Biochemist: This site on a RidA family protein from Actinomycetes is mostly helical, with hydrophobic side chains among acidic and basic ones. How can a nanobody cover the greasy parts while satisfying the charges?

The target sequence is MTVRPIDNGNGLGSYTPAIVADGPFVFVSGQGSIVNGAYQPGSVYDETLLALGHVAELLEQAGSHPGLVLHCRVFLQDIADFIDFDRAYAKFFPEPRPARTTVQAAALPLGVRVEIDCTAAVRARGH

The starting nanobody is EVQLVESGGGVVQPGGSLRLSCVASRITVSSNMMAWYRQTPGNQRDWLATILRSGITLYADSVKGRFTVSRDNAKNTVYLQMNSLRPEDTALYYCRDMSNGYWGQGTLVTVSS

Co-folded model of the target and the binder:
Amino acid sequence: MTVRPIDNGNGLGSYTPAIVADGPFVFVSGQGSIVNGAYQPGSVYDETLLALGHVAELLEQAGSHPGLVLHCRVFLQDIADFIDFDRAYAKFFPEPRPARTTVQAAALPLGVRVEIDCTAAVRARGH
Amino acid sequence: EVQLVESGGGVVQPGGSLRLSCVASRITVSSNMMAWYRQTPGNQRDWLATILRSGITLYADSVKGRFTVSRDNAKNTVYLQMNSLRPEDTALYYCRDMSNGYWGQGTLVTVSS
Repeated sequence: MTVRPIDNGNGLGSYTPAIVADGPFVFVSGQGSIVNGAYQPGSVYDETLLALGHVAELLEQAGSHPGLVLHCRVFLQDIADFIDFDRAYAKFFPEPRPARTTVQAAALPLGVRVEIDCTAAVRARGH
Repeated sequence: EVQLVESGGGVVQPGGSLRLSCVASRITVSSNMMAWYRQTPGNQRDWLATILRSGITLYADSVKGRFTVSRDNAKNTVYLQMNSLRPEDTALYYCRDMSNGYWGQGTLVTVSS
């Protein structure tokens, strides 16, 4: 499995501008600070880590892991929280970090402060 | 109420090792995402490591290769093995139940020559 990061020097946060990879792939639906269907409120730093913990559990079940994540979409309730979100994100992902889009959402399910989805590479059987 | 009780902190020389323990009551450590954080004076608590419900472990880059999180389900206890300690590892170390948001009281680790 080959992941090739591409850096154009224009990054504004803890992400890789583009990544080249081949499959197979897993597509993880948006995750938030939710446990047993209930919102677990916290700081944006803590909500990010719990959301990413859920992502990691799904990746593991799919034969993937955080080091194979290629792209994340991040939805913040308040873009003013970007720094706290990015601090958690940067500690969670090894270099090279996933490509990323981060936006402020008008609303998020259950009123969570952060929602994250991702696409990751999966090691194909027999390769 | 849920309690997380950390122990094992102390004073150690650079390069030394310590093992921290976090004994839980009223939650089951294997059913929750459990984590270790640390805090230095004047700073936010900083995430170090998580053990997922499956037993898979995740680490912040700053401690990867030096720290190991583990658990003993029979003792309802989470551990942090800290090796190759450096002065910048001096901090108050907290156990956390990430799934439910509970914190322990912290145990102090001092690394000094």

Structural biologist: Every structure and outcome here is computed, with no experimental check. Numbering runs sequentially along each chain. Initially, the binder's Trp47 lies against target Tyr45, Leu49, Lys91 and Phe92, while binder Asp46 pairs with target Arg87 and Lys91. Each trial is compared with the baseline, the best design so far.

Biochemist: What does Ser99 to Ala do in the binder's CDR3?

Structural biologist: Predicted binding is weaker. Serine only grazes target Val35 and Gln40, and the variant has no reliable pose. The hydroxyl may matter, but the contacts don't show why.

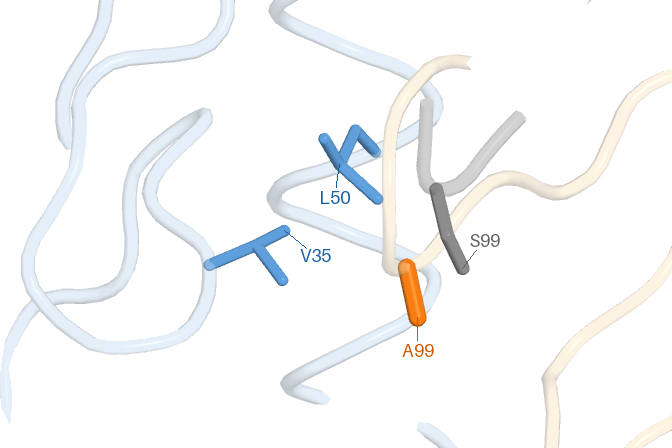
Ser99 to Ala, with the old side chain gray, the new one orange, and target Val35 and Leu50 blue. In every panel, a dashed line is a polar contact in that particular model; the text goes by what most predictions agree on, which may be fewer bonds.

Biochemist: And Leu52 to Met, in CDR2?

Structural biologist: It is predicted to diminish binding sharply. Leucine rests on target Ala56 and Glu57, whereas the methionine variant cannot be placed confidently. Both are hydrophobic, so leucine's branched shape may count.

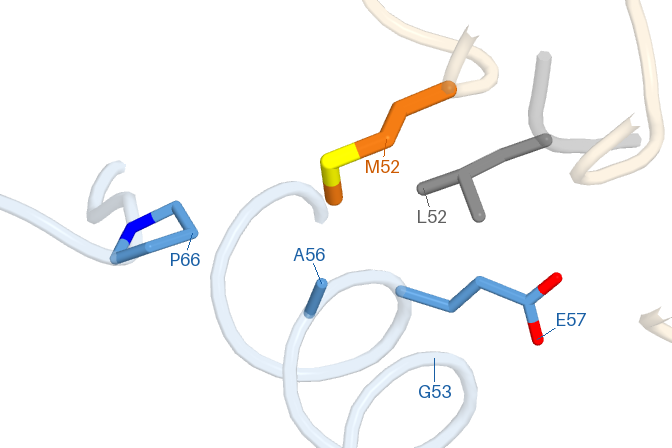
Leu52 to Met, beside target Ala56 and Glu57.

Biochemist: What about Leu52 to Phe, Ile56 to Leu and Tyr59 to Phe, all in CDR2?

Structural biologist: Predicted binding is far weaker. Besides Leu52's contacts, this puts at stake Ile56's packing against target Glu60 and Tyr59's faint touch on Lys91. The new arrangement is uncertain, and no substitution is isolated.

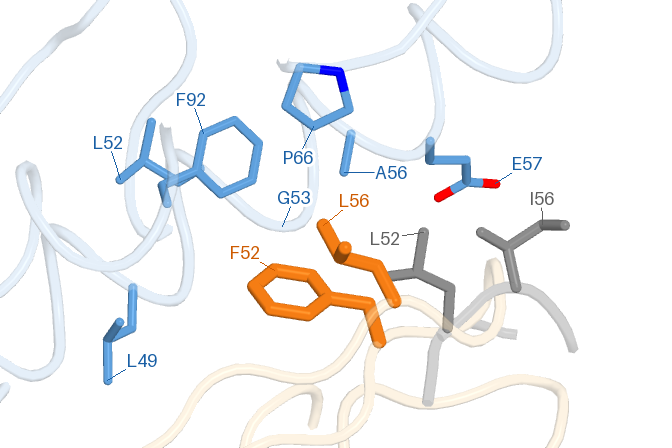
Leu52 to Phe and Ile56 to Leu, near target Ala56, Glu57 and Pro66.

Biochemist: Staying in CDR2, Arg53 to Glu, Leu58 to Pro and Tyr59 to Arg?

Structural biologist: Together they are predicted to diminish binding, leaving the pose unresolved. Arg53 forms a salt bridge with target Glu57, and Leu58 covers Pro66 and Phe92. Charge repulsion or proline's backbone constraint could contribute.

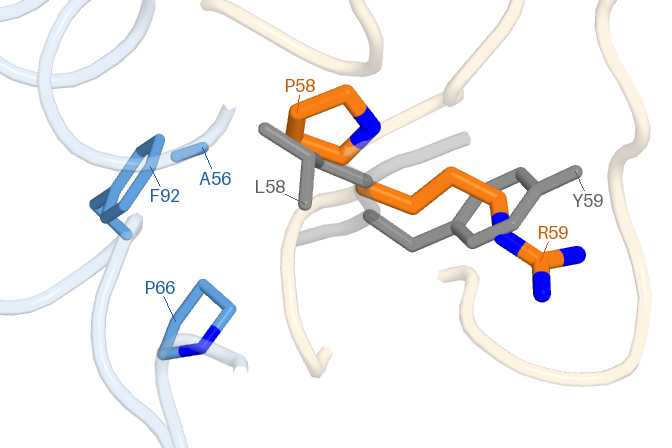
Leu58 to Pro and Tyr59 to Arg, with target Ala56, Pro66 and Phe92.

Biochemist: How about Leu52 to Ala, with Arg96 to Thr and Ser99 to Phe in CDR3?

Structural biologist: Predicted binding is much weaker, with no dependable geometry. Threonine cannot reproduce Arg96's salt bridge to target Asp46, and alanine offers less packing surface than leucine, though any of these substitutions could be responsible.

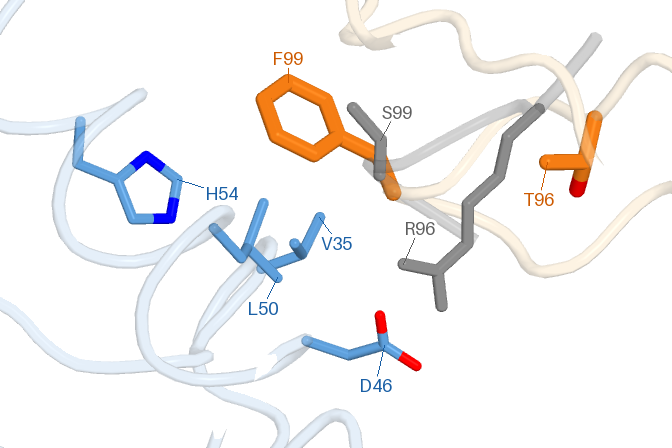
Ser99 to Phe and Arg96 to Thr, with target Val35 and Asp46.

Biochemist: Met33 to Asn in CDR1, alongside Tyr59 to Phe?

Structural biologist: The pair is predicted to diminish binding greatly. Met33 lies across target Gly53, His54 and Glu57. Short, polar asparagine might cover that helix poorly, but its placement is unclear and its effect isn't isolated.

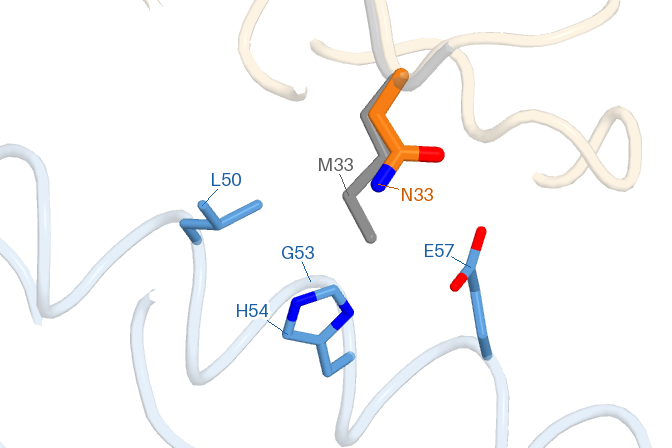
Met33 to Asn, overlaid on the baseline pose, with target Gly53, His54 and Glu57.

Biochemist: What happens with Met98 to Tyr in CDR3?

Structural biologist: Predicted binding is far weaker. Methionine nestles against target Leu49 and Leu50, while the variant yields no trustworthy pose. A rigid ring may fit those leucines less readily than a flexible chain.

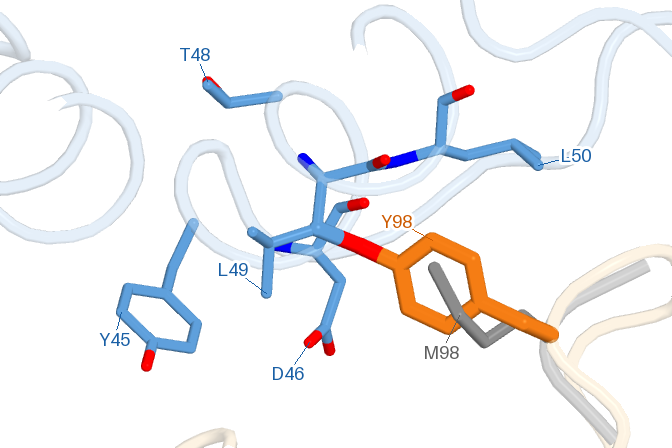
Met98 to Tyr, near target Asp46, Leu49 and Leu50.

Biochemist: And Leu52 to Phe alone?

Structural biologist: That suffices to make predicted binding much weaker. New contacts can't be assigned, but the ring may be too bulky for leucine's place against target Ala56 and Glu57.

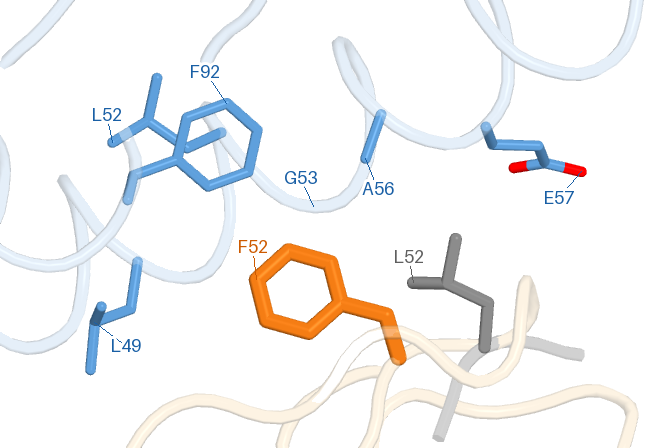
Leu52 to Phe, beside target Gly53, Ala56 and Glu57.

Biochemist: What about Tyr59 to Asn alone?

Structural biologist: Predicted binding is stronger, and Asn59 enters the baseline. Both residues merely brush target Lys91, so the ring seems dispensable, but the contacts don't explain the gain.

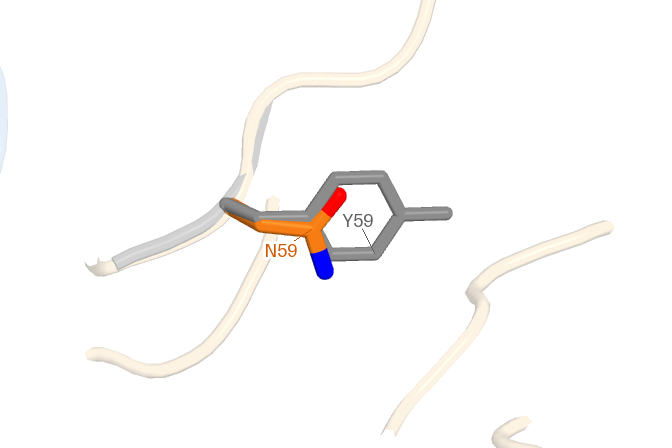
Tyr59 to Asn, with no target residue close enough to draw.

Biochemist: Met33 to His, with Asn100 to His in CDR3?

Structural biologist: They are predicted to diminish binding severely, and no clear pose emerges. In this baseline Asn100 only skims target Val35 and Gln40, so disturbing Met33's helix packing is a plausible, unproven cause.

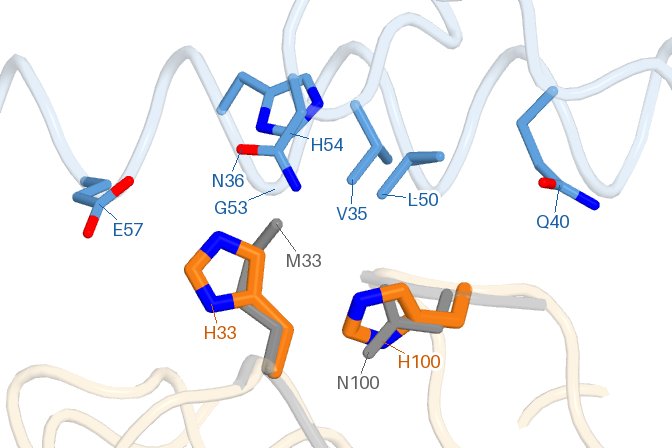
Met33 to His and Asn100 to His, with target Val35, Gln40, Gly53 and Glu57.

Biochemist: How does Leu52 to Asp fare?

Structural biologist: Predicted binding is far weaker. The geometry is uncertain, but aspartate would replace hydrophobic packing with a negative charge beside target Glu57. Taken with methionine and phenylalanine, this suggests that both shape and hydrophobicity matter.

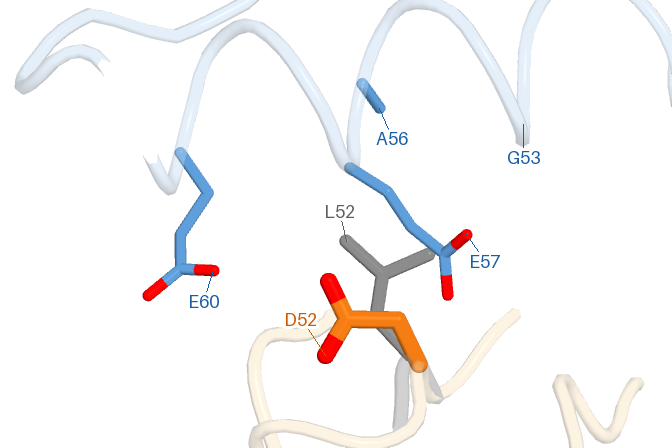
Leu52 to Asp, overlaid on the baseline pose, with target Ala56, Glu57 and Glu60.

Biochemist: And Ser99 to Thr?

Structural biologist: Predicted binding is essentially unchanged, so the baseline keeps serine. Threonine retains a hydroxyl and adds a methyl group. It packs against target Val35, but binder Met33 loses contact with target His54, perhaps offsetting that.

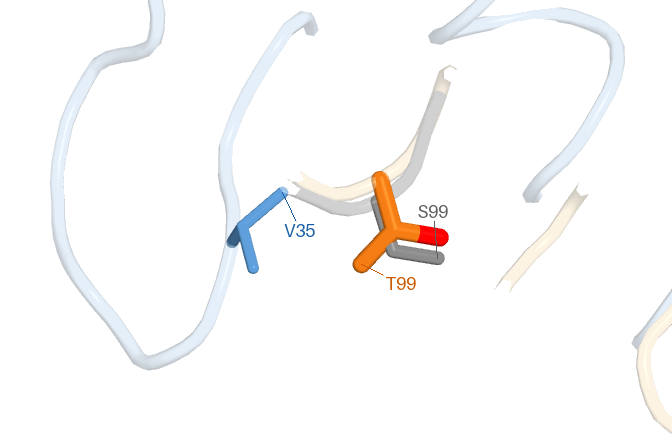
Ser99 to Thr, beside target Val35.

Biochemist: Leu58 to Tyr, with Gly101 to Leu in CDR3?

Structural biologist: This is predicted to diminish binding greatly. Leu58 sits against target Ala56, Pro66 and Phe92, while Gly101 hardly reaches Gln40. Either larger residue might crowd the interface, but no reliable pose shows which.

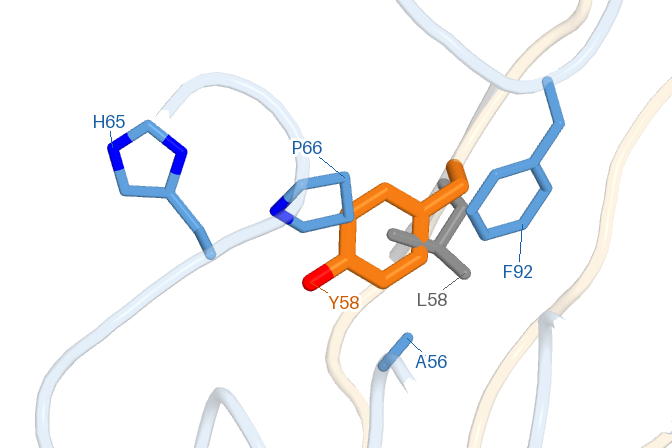
Leu58 to Tyr, with target Ala56, His65, Pro66 and Phe92.

Biochemist: What of Met33 to Ile, Ser54 to Gly in CDR2, and Ser99 to Gly?

Structural biologist: Predicted binding is weaker, and the placement is doubtful. Glycine lacks the hydroxyl of Ser54, a residue that hydrogen-bonds to target Glu60. Looser loops or altered packing at position 33 could also contribute.

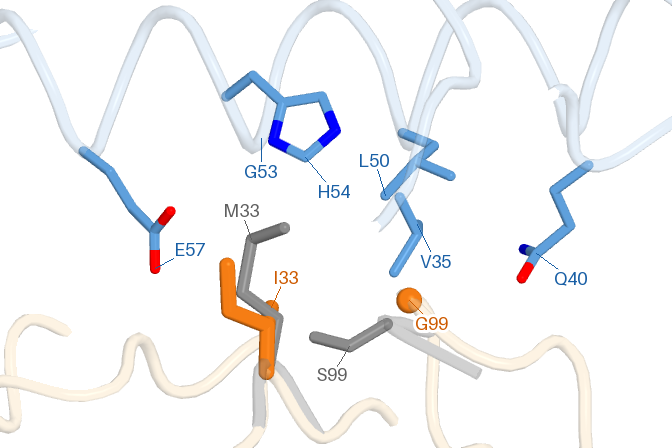
Met33 to Ile and Ser99 to Gly, overlaid on the baseline pose, with target Val35, Gln40, Gly53 and Glu57.

Biochemist: And Ser54 to Arg, Ile56 to Leu and Ser99 to Thr?

Structural biologist: These are predicted to boost binding, and all join the baseline. Arg54 trades serine's hydrogen bond for packing against target Glu60 and Gln61. Leu56 keeps the packing against Glu60 and adds a backbone hydrogen bond to it, while Thr99 only grazes Val35 and Gln40.

Elsewhere, binder Arg53 gains packing and a backbone hydrogen bond with target Glu57, though binder Met98 loses target Leu50. CDR2 may now fit this acidic stretch better, but no single substitution earns the credit.

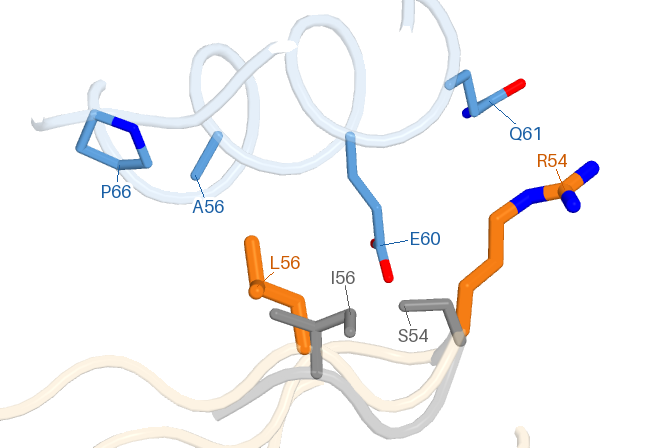
Ile56 to Leu and Ser54 to Arg, with target Glu60 and Gln61.

Biochemist: Arg54 to Tyr and Gly55 to Trp in CDR2, plus Thr99 to Met?

Structural biologist: Predicted binding is much weaker, with the new contacts undetermined. The substitutions remove a positive charge near target Glu60, put a large ring where glycine scarcely meets that residue, and remove the hydroxyl at binder position 99. Any of these might hurt.

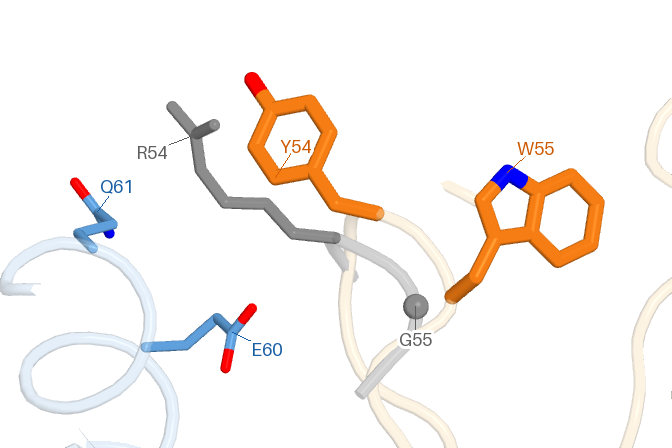
Arg54 to Tyr and Gly55 to Trp, with target Glu60 and Gln61.

Biochemist: What about Asn32 to Arg in CDR1, with Gly101 to Thr?

Structural biologist: Predicted binding is stronger, so both are kept. Thr101 packs against target Gln40, which glycine only brushes, while neither residue at position 32 makes steady contact. Binder Asn100 regains a backbone hydrogen bond to Gln40, and binder Met98 and Gln44 gain packing against target Leu50 and Arg87, respectively. Threonine may help seat CDR3, although Arg32 could contribute indirectly.

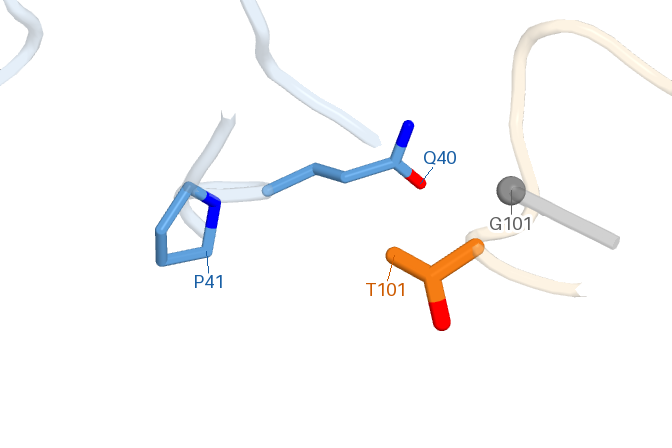
Gly101 to Thr, beside target Gln40 and Pro41.

Biochemist: Which design is best overall?

Structural biologist: The one carrying Arg32, Arg54, Leu56, Asn59, Thr99 and Thr101. Its predicted binding is far stronger than the starting design's, and its interface is modelled confidently.

Its sequence is EVQLVESGGGVVQPGGSLRLSCVASRITVSSRMMAWYRQTPGNQRDWLATILRRGLTLNADSVKGRFTVSRDNAKNTVYLQMNSLRPEDTALYYCRDMTNTYWGQGTLVTVSS

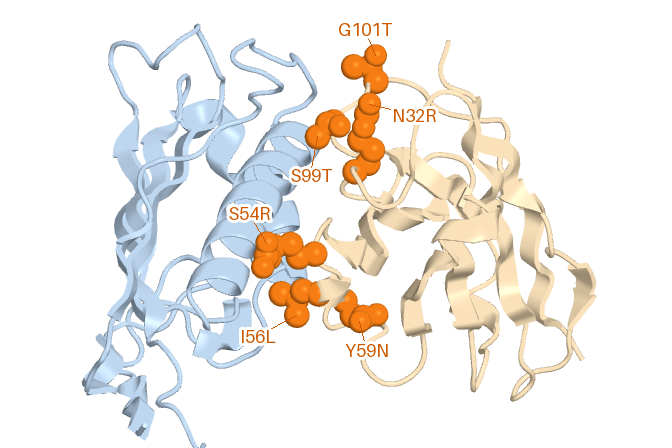
The final complex, with the target pale blue, the binder pale orange and the substituted side chains as orange spheres.

Biochemist: So what does this target want from a binder?

Structural biologist: The predictions favor closely fitting hydrophobic side chains: binder Met33 on target Gly53 and Glu57, Leu52 on Ala56 and Glu57, Leu58 on Pro66 and Phe92, and Met98 on Leu49 and Leu50. Framework Tyr37 and Trp47 also cover target Leu49, though no trial varies them.

Around these, they favor complementary charges, with binder Arg53 meeting target Glu57, binder Arg96 meeting target Asp46, and binder Asp46 meeting target Arg87 and Lys91. At the edges, binder Arg54 and Leu56 lie against target Gln61 and Glu60, and small polar Thr99 and Thr101 against target Val35 and Gln40. Asparagine is preferred to tyrosine at binder position 59.

The predictions argue most directly against replacing binder Leu52, putting tyrosine at 98 or putting alanine at 99. Replacing Met33, Leu58 or the salt-bridging arginines also looks unfavorable, but that evidence comes only from combined substitutions.